# Reshaping a Nanobody Against a Ricin B Lectin Domain

A tryptophan, set in a strand beside a run of proline-rich loops, is the most distinctive residue of the site considered here. The target is a ricin B lectin domain-containing protein from Nonomuraea, and the sequence may represent just one of its domains. The binder is a nanobody of 117 residues. All structures and binding outcomes below are predictions drawn from modeled interfaces, not measurements.

Target sequence: MSKPKTCLNAISASLVFFAPLPATFAEHNHLSGPITWIQHKSTGRPVVVERSGFCTPTYPDCLKGRGILLSSFAARPSAEVFQVVDAPAPNAIQIRLILPDSPKQFCLDVAGFRTDAGAPVILWECHTGTNQQWRIEEYYKGPNEGIRRLVGVGSDKCLDVRNPSGGIFFPPPDNASIQIWHCFPDRESVWWRHNQDFTFKF

Starting nanobody: DVQLVESGGGVVQPGGSLRLSCVASGYIFNLYSMGWYRQAPGKEREKVAHIANLFPPTYADSAKGRFTISRDESKNTVYLQMNSLRPEDTAAYYCRARNSVTKVNYWGQGTLVTVSS

Folding the sequences together gives this model.
């Protein structure tokens, strides 16, 4: 799918720097975008790409459609590295997987342009569709300082660790799927909010 | 800046084995692809092996079946296991880290491998 240069034309969005305060994420030059690991806050488990099949750097299309998962382990020997890049929608970003020595770029993508709760998040070749665009919500006061949620531009739903047992008392299963889900209000959903709570690490 | 320190070189007889280590500091591991290169006297530096996230390792034809690159992220270390060594493997061996975004290369100071009877 050929994309015009529109993702680089989001001038006003890049000037906001994602966080008005005090996230280290916002300190970097947005022309190249910050580089980060993305971790589930309460477990420390990183967001990763499903490992399946045989891939080579010369044929990276094998990565298209792979699920985005929460690693079973908090230790991060193979945590994926992402680059946050300005997206066309105001104050929006794309989350691009760093692929060493590959010319192709892959992004976190809500599968099939779905907007319904439970839609999976996958790895897909980067394009300008709103199903690859996210807004960061940050909490910089009180108990939520440093915690971030990612809200999908196309869906108005939050990046969410699928955890059917739910809540603060039940950690996500091994290799839990990453999906979009209804964004929980802070006050009213303390028990379920941690499924949508992430930290960005350098 | 990434700092790389190689070790494990030495003198070994033909058919022998060595394990080279490259300890890395000051970096995010999966941001970099890692490789081993070698340079014999009077020759150009050549790639021996390469490893990166999400892809299997790759090897020069001269190394396939004899050498294995691996990494241990918990120790910030990349290894080159060299088996069935031959005199033509005699060289200085260098670890390289390449930033996948900036494409900048970082090199260690090298470790010498000598294969002789």
């Amino acid at each position: 799918m050929s994309k015009p240069k529109t993702c680089l034309n989001a001038i006003s969005a890049s000037l906001v720097f994602f966080a008005p305060l005090p996230a280290t994420f916002a300190e970097h030059n947005h022309l190249s975008g910050p580089i980060t690991w993305i971790q589930h806050k309460s477990t420390g488990r990183p967001v990763v790409v499903e490992r399946s099949g045989f891939c080579t750097p010369t044929y990276p299309d094998c990565l298209k459609g792979r699920g985005i998962l929460l690693s079973s382990f908090a230790a991060r020997p193979s945590a994926e590295v992402f680059q946050v890049v300005d997206a066309p929608a105001p104050n929006a970003i794309q989350i691009r997987l760093i692929l060493p020595d590959s010319p192709k770029q892959f992004c976190l993508d809500v599968a099939g342009f779905r907007t319904d709760a439970g839609a999976p998040v996958i790895l897909w070749e980067c394009h300008t569709g709103t199903n690859q665009q996210w807004r960061i919500e940050e909490y910089y006061k009180g108990p939520n300082e440093g915690i971030r949620r990612l809200v999908g531009v196309g869906s108005d739903k939050c990046l969410d660790v699928r955890n059917p047992s739910g809540g603060i008392f039940f950690p996500p299963p091994d290799n839990a799927s990453i999906q979009i889900w209804h964004c929980f209000p802070d006050r009213e959903s303390v028990w379920w909010r941690h499924n949508q709570d992430f930290t960005f690490k350098f | 800046d990434v700092q790389l320190v190689e070790s494990g070189g030495g003198v070994v007889q033909p058919g022998g084995s060595l394990r080279l280590s490259c300890v890395a500091s000051g970096y995010i591991f999966n941001l970099y692809s890692m490789g081993w290169y070698r340079q014999a006297p009077g020759k150009e530096r050549e790639k021996v092996a390469h490893i990166a996230n999400l892809f299997p390792p790759t090897y020069a034809d001269s190394a396939k079946g004899r050498f294995t690159i691996s990494r241990d992220e918990s120790k910030n270390t990349v290894y080159l296991q060299m088996n069935s060594l031959r005199p033509e493997d005699t060289a200085a061996y260098y670890c390289r880290a390449r930033n996948s975004v900036t494409k900048v290369n970082y090199w260690g100071q090298g470790t010498l491998v000598t294969v002789s009877s």

Residues are numbered sequentially along each chain, not by an antibody convention. At the outset, the nanobody's CDR1 reaches that tryptophan, Trp37, and the target's Ser78 and Ala79. CDR2 lies against the target loop around Cys55, while CDR3 meets the target's Pro100 and Asp101. Each mutant is built on the current lead and compared with it, beginning with the starting nanobody.

## 1. Phenylalanine 29 to leucine and leucine 31 to arginine

Both mutations fall in CDR1, where Phe29 grazes the target's Pro77 and Leu31 lightly touches its Val81 and Ile98. Predicted affinity is lower, and the lead is unchanged. The mutant has no reliable modeled pose. A charge beside nonpolar target residues could be costly, as could the loss of the ring, but the two effects cannot be separated.

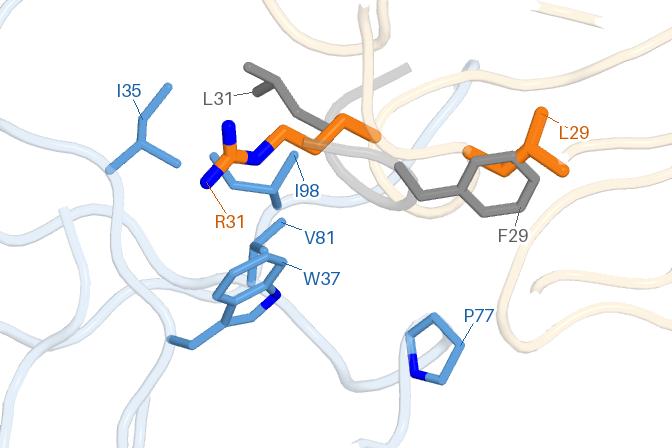
Leucine 31 to arginine and phenylalanine 29 to leucine near the target's Ile35, Pro77, Val81 and Ile98, with old side chains gray, new ones orange and target residues blue. Only one of the repeated predictions is pictured each time, with dashes for its possible hydrogen bonds; the text counts only contacts that most of the models share.

## 2. Asparagine 53 to leucine and serine 100 to leucine

Asn53 in CDR2 hydrogen-bonds to the target's Arg51 and Glu80, and Ser100 in CDR3 rests on the target's Pro100. The pair is predicted to impair binding and is dropped. No dependable pose emerges. Leucine may be too oily for the charged neighbors of position 53, or too bulky for position 100.

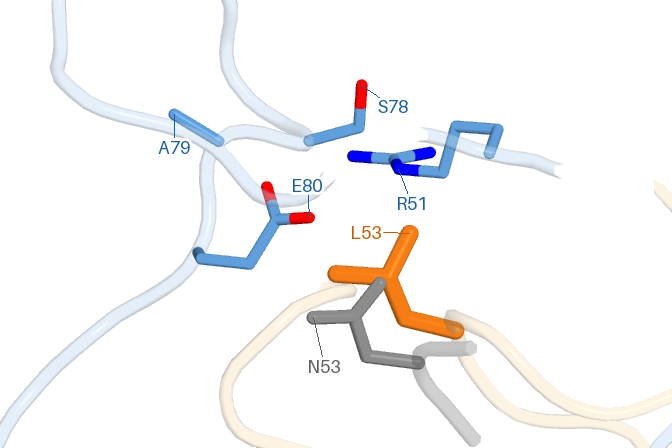
Asparagine 53 to leucine near the target's Arg51, Ser78, Ala79 and Glu80.

## 3. Isoleucine 28 to asparagine and serine 100 to valine

Ile28 in CDR1 lies against the target's Trp37, and the binder's Ser100 against the target's Pro100. This mutant is expected to be a weaker binder, so the lead stands. Its placement on the target is uncertain. An amide is plausibly a poorer partner for the tryptophan ring, although the branched valine could equally be responsible.

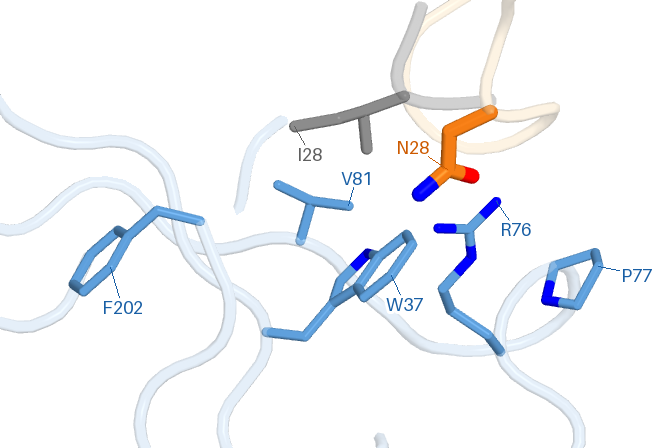
Isoleucine 28 to asparagine near the target's Trp37, Val81 and Phe202.

## 4. Phenylalanine 29 to lysine and asparagine 53 to glycine

These mutations replace the binder ring that skims the target's Pro77 and the amide that bonds to the target's Arg51 and Glu80. The combination is computed to be unfavorable and is discarded. Without a trustworthy pose, the cause is open: lysine may unsettle CDR1, or glycine may leave CDR2 too flexible.

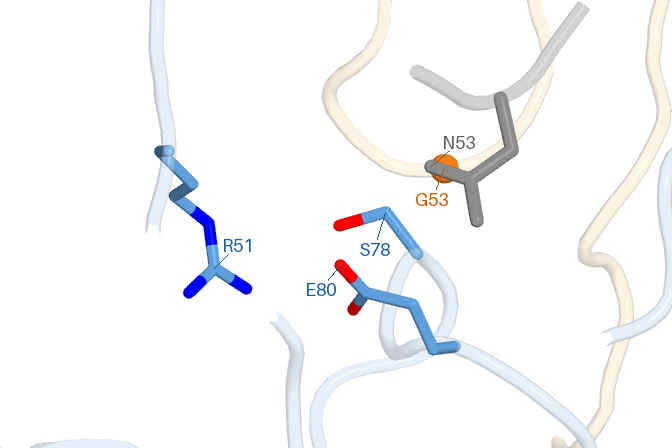
Asparagine 53 to glycine near the target's Arg51, Ser78 and Glu80.

## 5. Serine 33 to histidine and phenylalanine 55 to glycine

Ser33 in CDR1 contacts the target's Pro100, while Phe55 in CDR2 nestles among the target's Cys55, Thr56, Pro57, Leu63 and Leu99. Predicted affinity falls, and neither mutation is kept. The model cannot place this mutant with confidence. Glycine would leave a largely nonpolar patch uncovered, and histidine may crowd a space that serine fits.

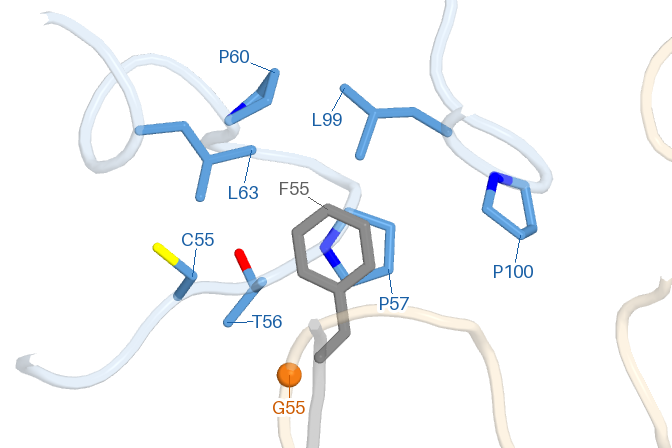
Phenylalanine 55 to glycine, laid onto the earlier design's pose, near the target's Cys55, Thr56, Pro57, Leu63 and Leu99.

## 6. Isoleucine 28 to valine

The binder's Ile28, which sits on the target's Trp37, is shortened by one carbon. Predicted affinity is essentially unchanged, and isoleucine stays. Val28 still reaches the tryptophan, which suggests that the extra carbon contributes little.

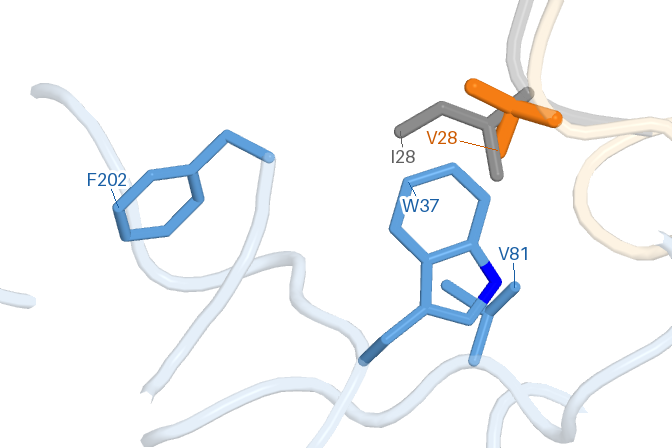
Isoleucine 28 to valine near the target's Trp37, Val81 and Phe202.

## 7. Isoleucine 28 to tyrosine

An aromatic side chain now replaces the same binder isoleucine beside the target's Trp37. The mutation is predicted to improve binding, and this mutant becomes the current lead. In its model, Tyr28 only brushes the target's Phe202. A broad ring could suit such aromatic surroundings, but that faint contact does not explain the gain.

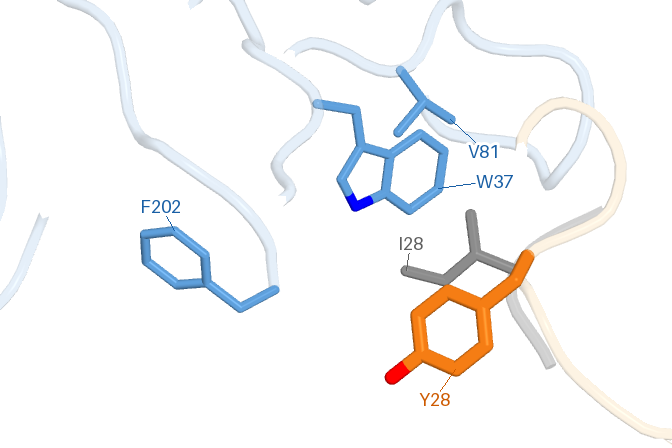
Isoleucine 28 to tyrosine near the target's Trp37, Val81 and Phe202.

## 8. Phenylalanine 29 to tyrosine

In the current lead, the binder's Phe29 rests against the target's Pro77, and this mutation adds a hydroxyl to its ring. A weaker binder is expected, so phenylalanine remains. No convincing pose is obtained. Position 29 often tucks into the nanobody to support CDR1, where a polar tip might fit poorly.

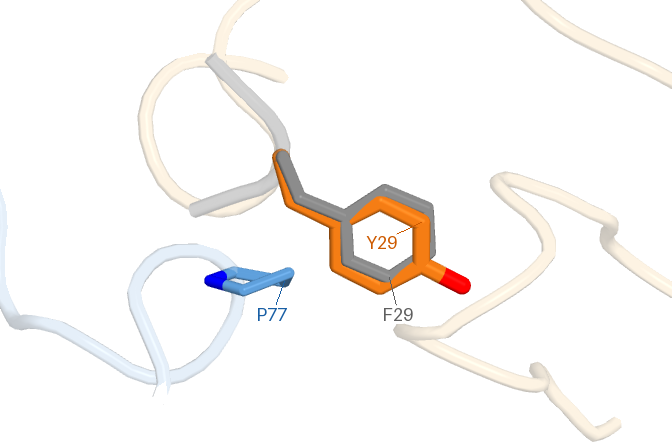
Phenylalanine 29 to tyrosine near the target's Pro77.

## 9. Tyrosine 32 to methionine and serine 100 to asparagine

Tyr32 in CDR1 makes glancing contact with the target's Pro100, on which the binder's Ser100 also rests. Predicted affinity is far lower, and both mutations are dropped. The pose is too uncertain to read. Every replacement of Ser100 so far is larger and accompanies a predicted loss, hinting at limited room, but each comes with a second mutation.

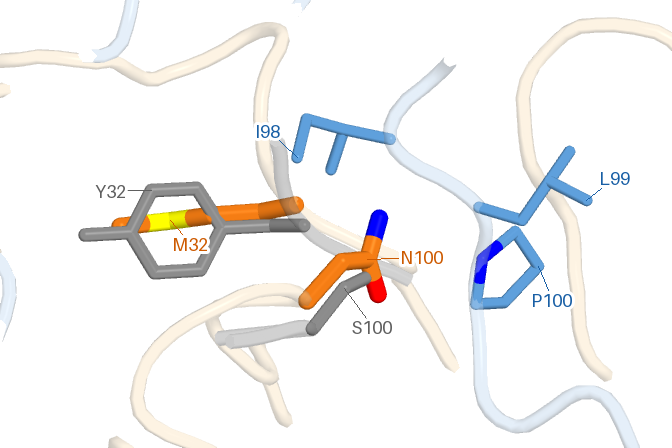
Serine 100 to asparagine and tyrosine 32 to methionine near the target's Ile98, Leu99 and Pro100.

## 10. Phenylalanine 55 to leucine

The binder's Phe55 now contacts the target's Cys55, Thr56, Pro57, Pro60, Leu63 and Leu99. The change is computed to be favorable, and Leu55 joins Tyr28 in the current lead.

Leu55 settles against the target's Tyr59, and CDR2 rearranges its contacts. The binder's Leu54 gains a backbone-to-backbone hydrogen bond with the target's Cys55 but leaves the target's Val49 and Leu99. The binder's Pro57 meets the target's Phe54, while the binder's His50 loses a hydrogen bond to the target's Asp101. A smaller side chain may let the backbones approach while still supplying the nonpolar surface that glycine lacks.

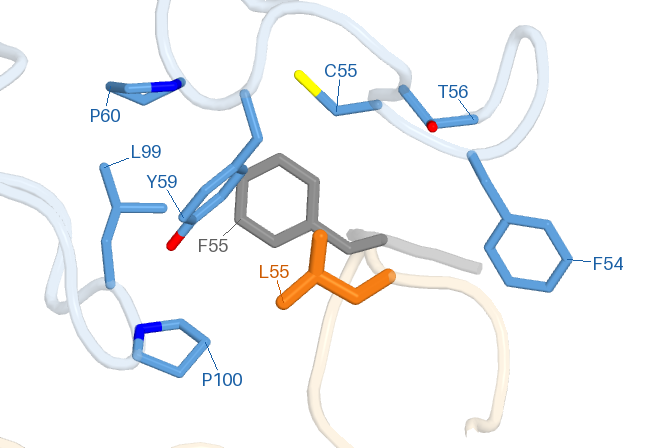
Phenylalanine 55 to leucine near the target's Phe54, Cys55, Thr56, Tyr59 and Leu99.

## 11. Asparagine 53 to threonine and proline 56 to alanine

Within CDR2, Asn53 hydrogen-bonds to the target's Arg51 and Glu80, and Pro56 leans on the target's Phe54 and Thr56. Predicted affinity is higher, and both mutations pass into the current lead.

Thr53 only skims the target's Arg51, Glu80 and residues 98 to 100, so the asparagine's bonds appear dispensable in this setting. Ala56 forms a backbone-to-backbone hydrogen bond with the target's Cys55. Unlike proline, alanine has an amide hydrogen to donate, which may help, though neither mutation is tested alone.

Elsewhere, the binder's Asn30 and Ser33 gain hydrogen bonds to the target's Glu80 and Asp101, respectively. The binder's Leu54 trades the target's Leu63 for Val49, and the binder's Leu55 and Pro57 leave the target's Tyr59 and Phe54.

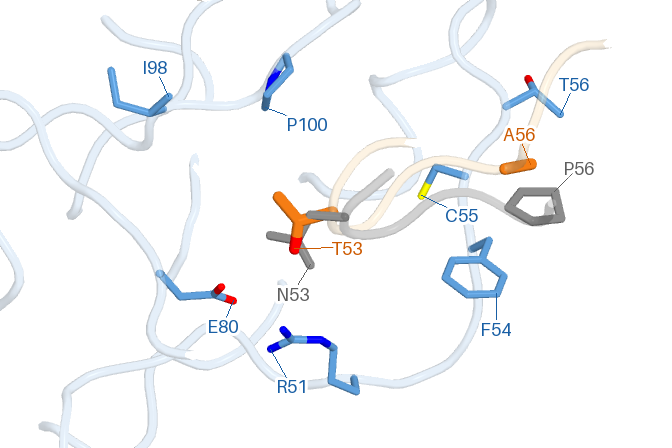
Asparagine 53 to threonine and proline 56 to alanine near the target's Arg51, Phe54, Cys55, Thr56 and Glu80.

## 12. Histidine 50 to asparagine

His50 in CDR2 is in marginal contact with the target's Asp101. The mutation is computed to be roughly neutral and is not adopted. Asn50 hydrogen-bonds to that aspartate, while the binder's Leu55 loses contact with the target's Ser102. These changes may cancel, or the new bond may merely replace one with water.

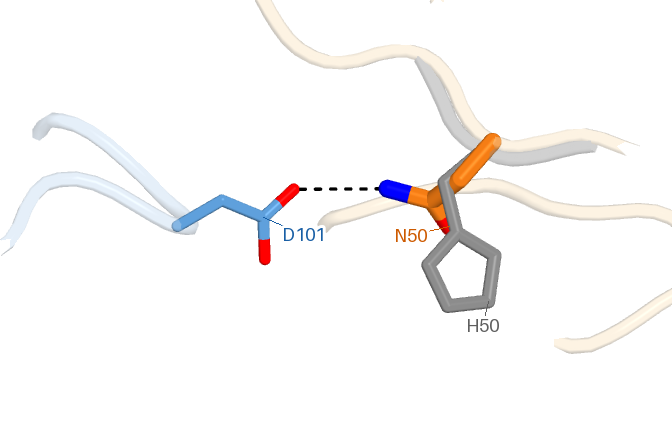
Histidine 50 to asparagine near the target's Asp101.

## 13. Serine 33 to threonine

The binder's Ser33, now hydrogen-bonded to the target's Asp101, acquires a methyl group. This is predicted to impair binding, and serine is retained. Thr33 keeps the bond and also presses against the aspartate. The binder's Leu54 regains the target's Leu63, while its Leu55 leaves the target's Ser102. Extra bulk beside the carboxylate may nudge the interface, a reading consistent with the earlier histidine mutant.

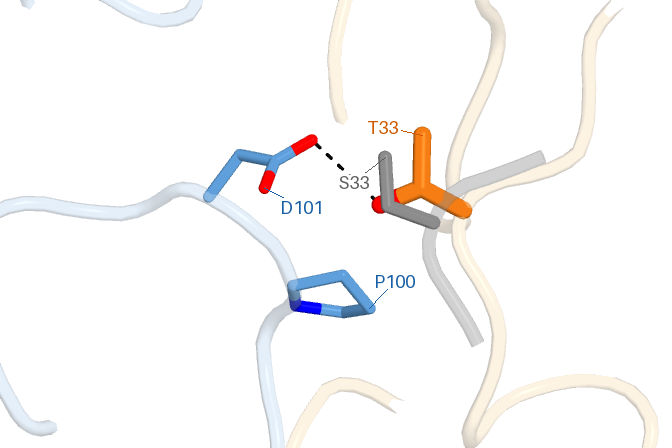
Serine 33 to threonine near the target's Pro100 and Asp101.

## 14. Tyrosine 28 to arginine

In the current lead, the binder's Tyr28 lies against the target's Ile35, Thr36, Trp37 and Val81 and hydrogen-bonds to the backbone of its Lys201. The mutant is expected to be a much weaker binder and is set aside.

Arg28 nevertheless bonds to the backbone of the target's Ile35, Lys201 and Phe202, and contacts its Ile35, Trp37, Val81 and Phe202. The contacts alone do not account for the loss. Stripping water from a charged group and fixing a flexible chain in this largely nonpolar patch probably cost more than the bonds return.

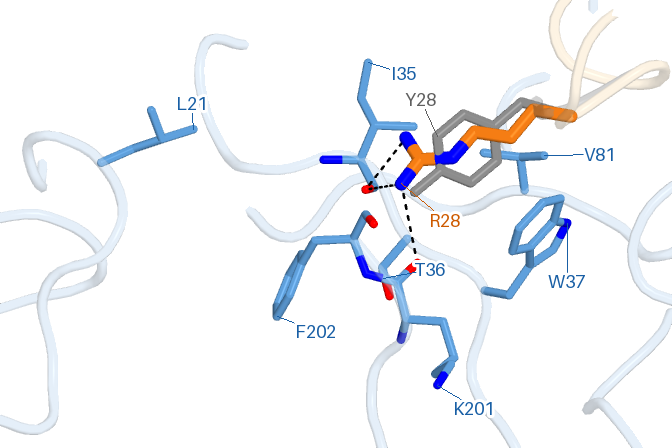
Tyrosine 28 to arginine near the target's Ile35, Trp37, Val81, Lys201 and Phe202.

## 15. Phenylalanine 29 to tryptophan

The binder's Phe29, only just touching the target's Pro77, receives a larger ring. Predicted affinity declines, leaving the lead as it is. Trp29 touches the proline just as lightly, so the interface offers no explanation. Together with the leucine, lysine and tyrosine mutants, the result suggests that phenylalanine helps shape CDR1 itself.

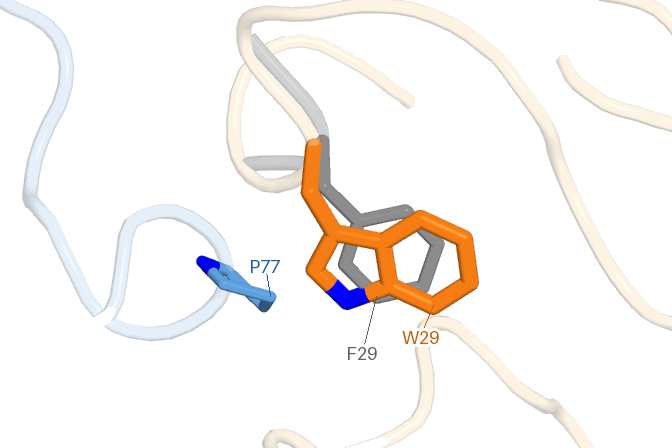
Phenylalanine 29 to tryptophan near the target's Pro77.

## 16. Tyrosine 27 to leucine and tyrosine 106 to serine

Tyr27 in CDR1 rests on the target's Trp37, whereas Tyr106 in CDR3 has no consistent target contact. The double mutation is computed to be unfavorable and is not carried forward.

Neither new residue engages the target steadily. The binder's Tyr28 loses the target's Ile35 and Thr36 and its bond to the backbone of Lys201, although the binder's Leu31 and Val101 gain the target's Ile98 and Ile35, respectively. Tyr27 may help position its neighbor, but an indirect effect of Ser106 cannot be excluded.

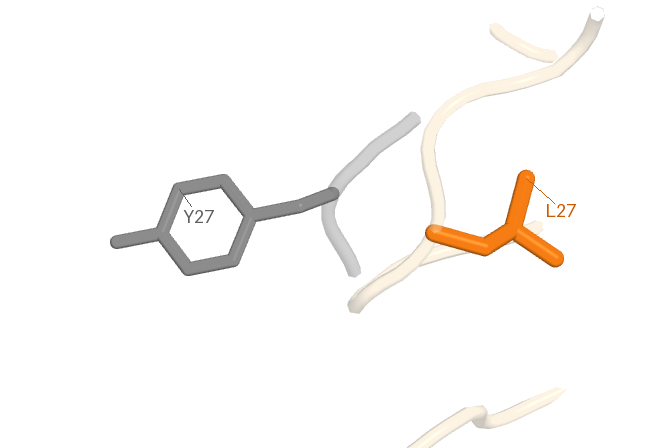
Tyrosine 27 to leucine, with the old binder laid onto the new pose and no target residue close enough to be drawn.

## 17. Tyrosine 28 to alanine

This mutation removes the binder ring that covers the target's Ile35, Thr36, Trp37 and Val81, along with its hydrogen bond to the backbone of the target's Lys201. A weaker binder is expected, and tyrosine stays. Ala28 reaches only the target's Trp37, and the binder's Val101 replaces its Leu31 against the target's Ile35. A methyl group seems too small to fill the patch.

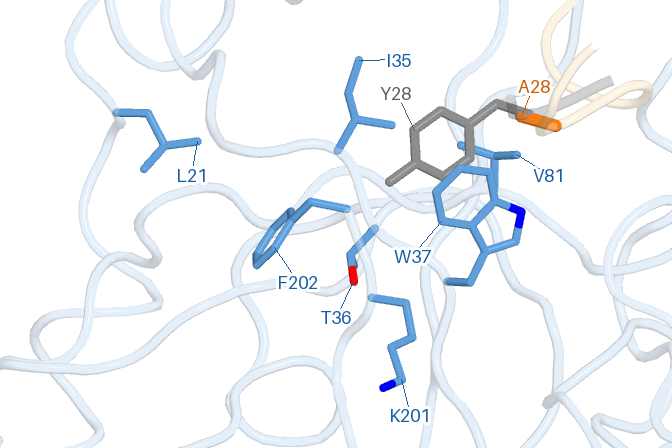
Tyrosine 28 to alanine near the target's Ile35, Thr36, Trp37, Val81 and Lys201.

## The best design and what the target favors

The best design is mutant 11, which combines isoleucine 28 to tyrosine, asparagine 53 to threonine, phenylalanine 55 to leucine and proline 56 to alanine. Its predicted affinity is far higher than that of the starting nanobody, although confidence in the modeled interface is only moderate.

Final nanobody: DVQLVESGGGVVQPGGSLRLSCVASGYYFNLYSMGWYRQAPGKEREKVAHIATLLAPTYADSAKGRFTISRDESKNTVYLQMNSLRPEDTAAYYCRARNSVTKVNYWGQGTLVTVSS

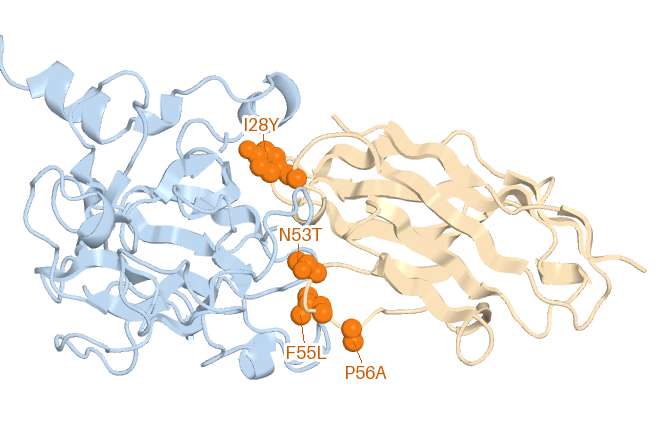
The final complex, with the target pale blue, the binder pale orange and side chains that differ from the start as orange spheres.

Around the target's Trp37, the predictions favor a large, uncharged aromatic residue at binder position 28, with Tyr27 alongside. Tyrosine offers both a ring for the nonpolar patch and a hydroxyl within reach of the target backbone.

At the target's Cys55 loop, they favor a CDR2 that combines backbone hydrogen bonds from Leu54 and Ala56 with moderate nonpolar bulk. The binder's Leu54 covers the target's Val49, Arg51 and Leu99, and its Leu55 covers the target's Cys55, Pro57, Leu99, Asp101 and Ser102. Thr53 and Ala56 are supported only as a pair.

Near the target's Pro100 and Asp101, small binder residues appear preferable: Ser33, Ala52 and, less certainly, Ser100. The binder's Asn30 bonds to the target's Glu80 and the backbone of its Ser78 and Ala79, and framework Glu73 forms a salt bridge with the target's Arg51, though neither binder position is varied.

The predictions argue against arginine or alanine at binder position 28, added bulk at 33 and replacing Phe29. They also caution against choosing a mutation for its extra hydrogen bonds alone, since these bring no computed benefit with either Asn50 or Arg28.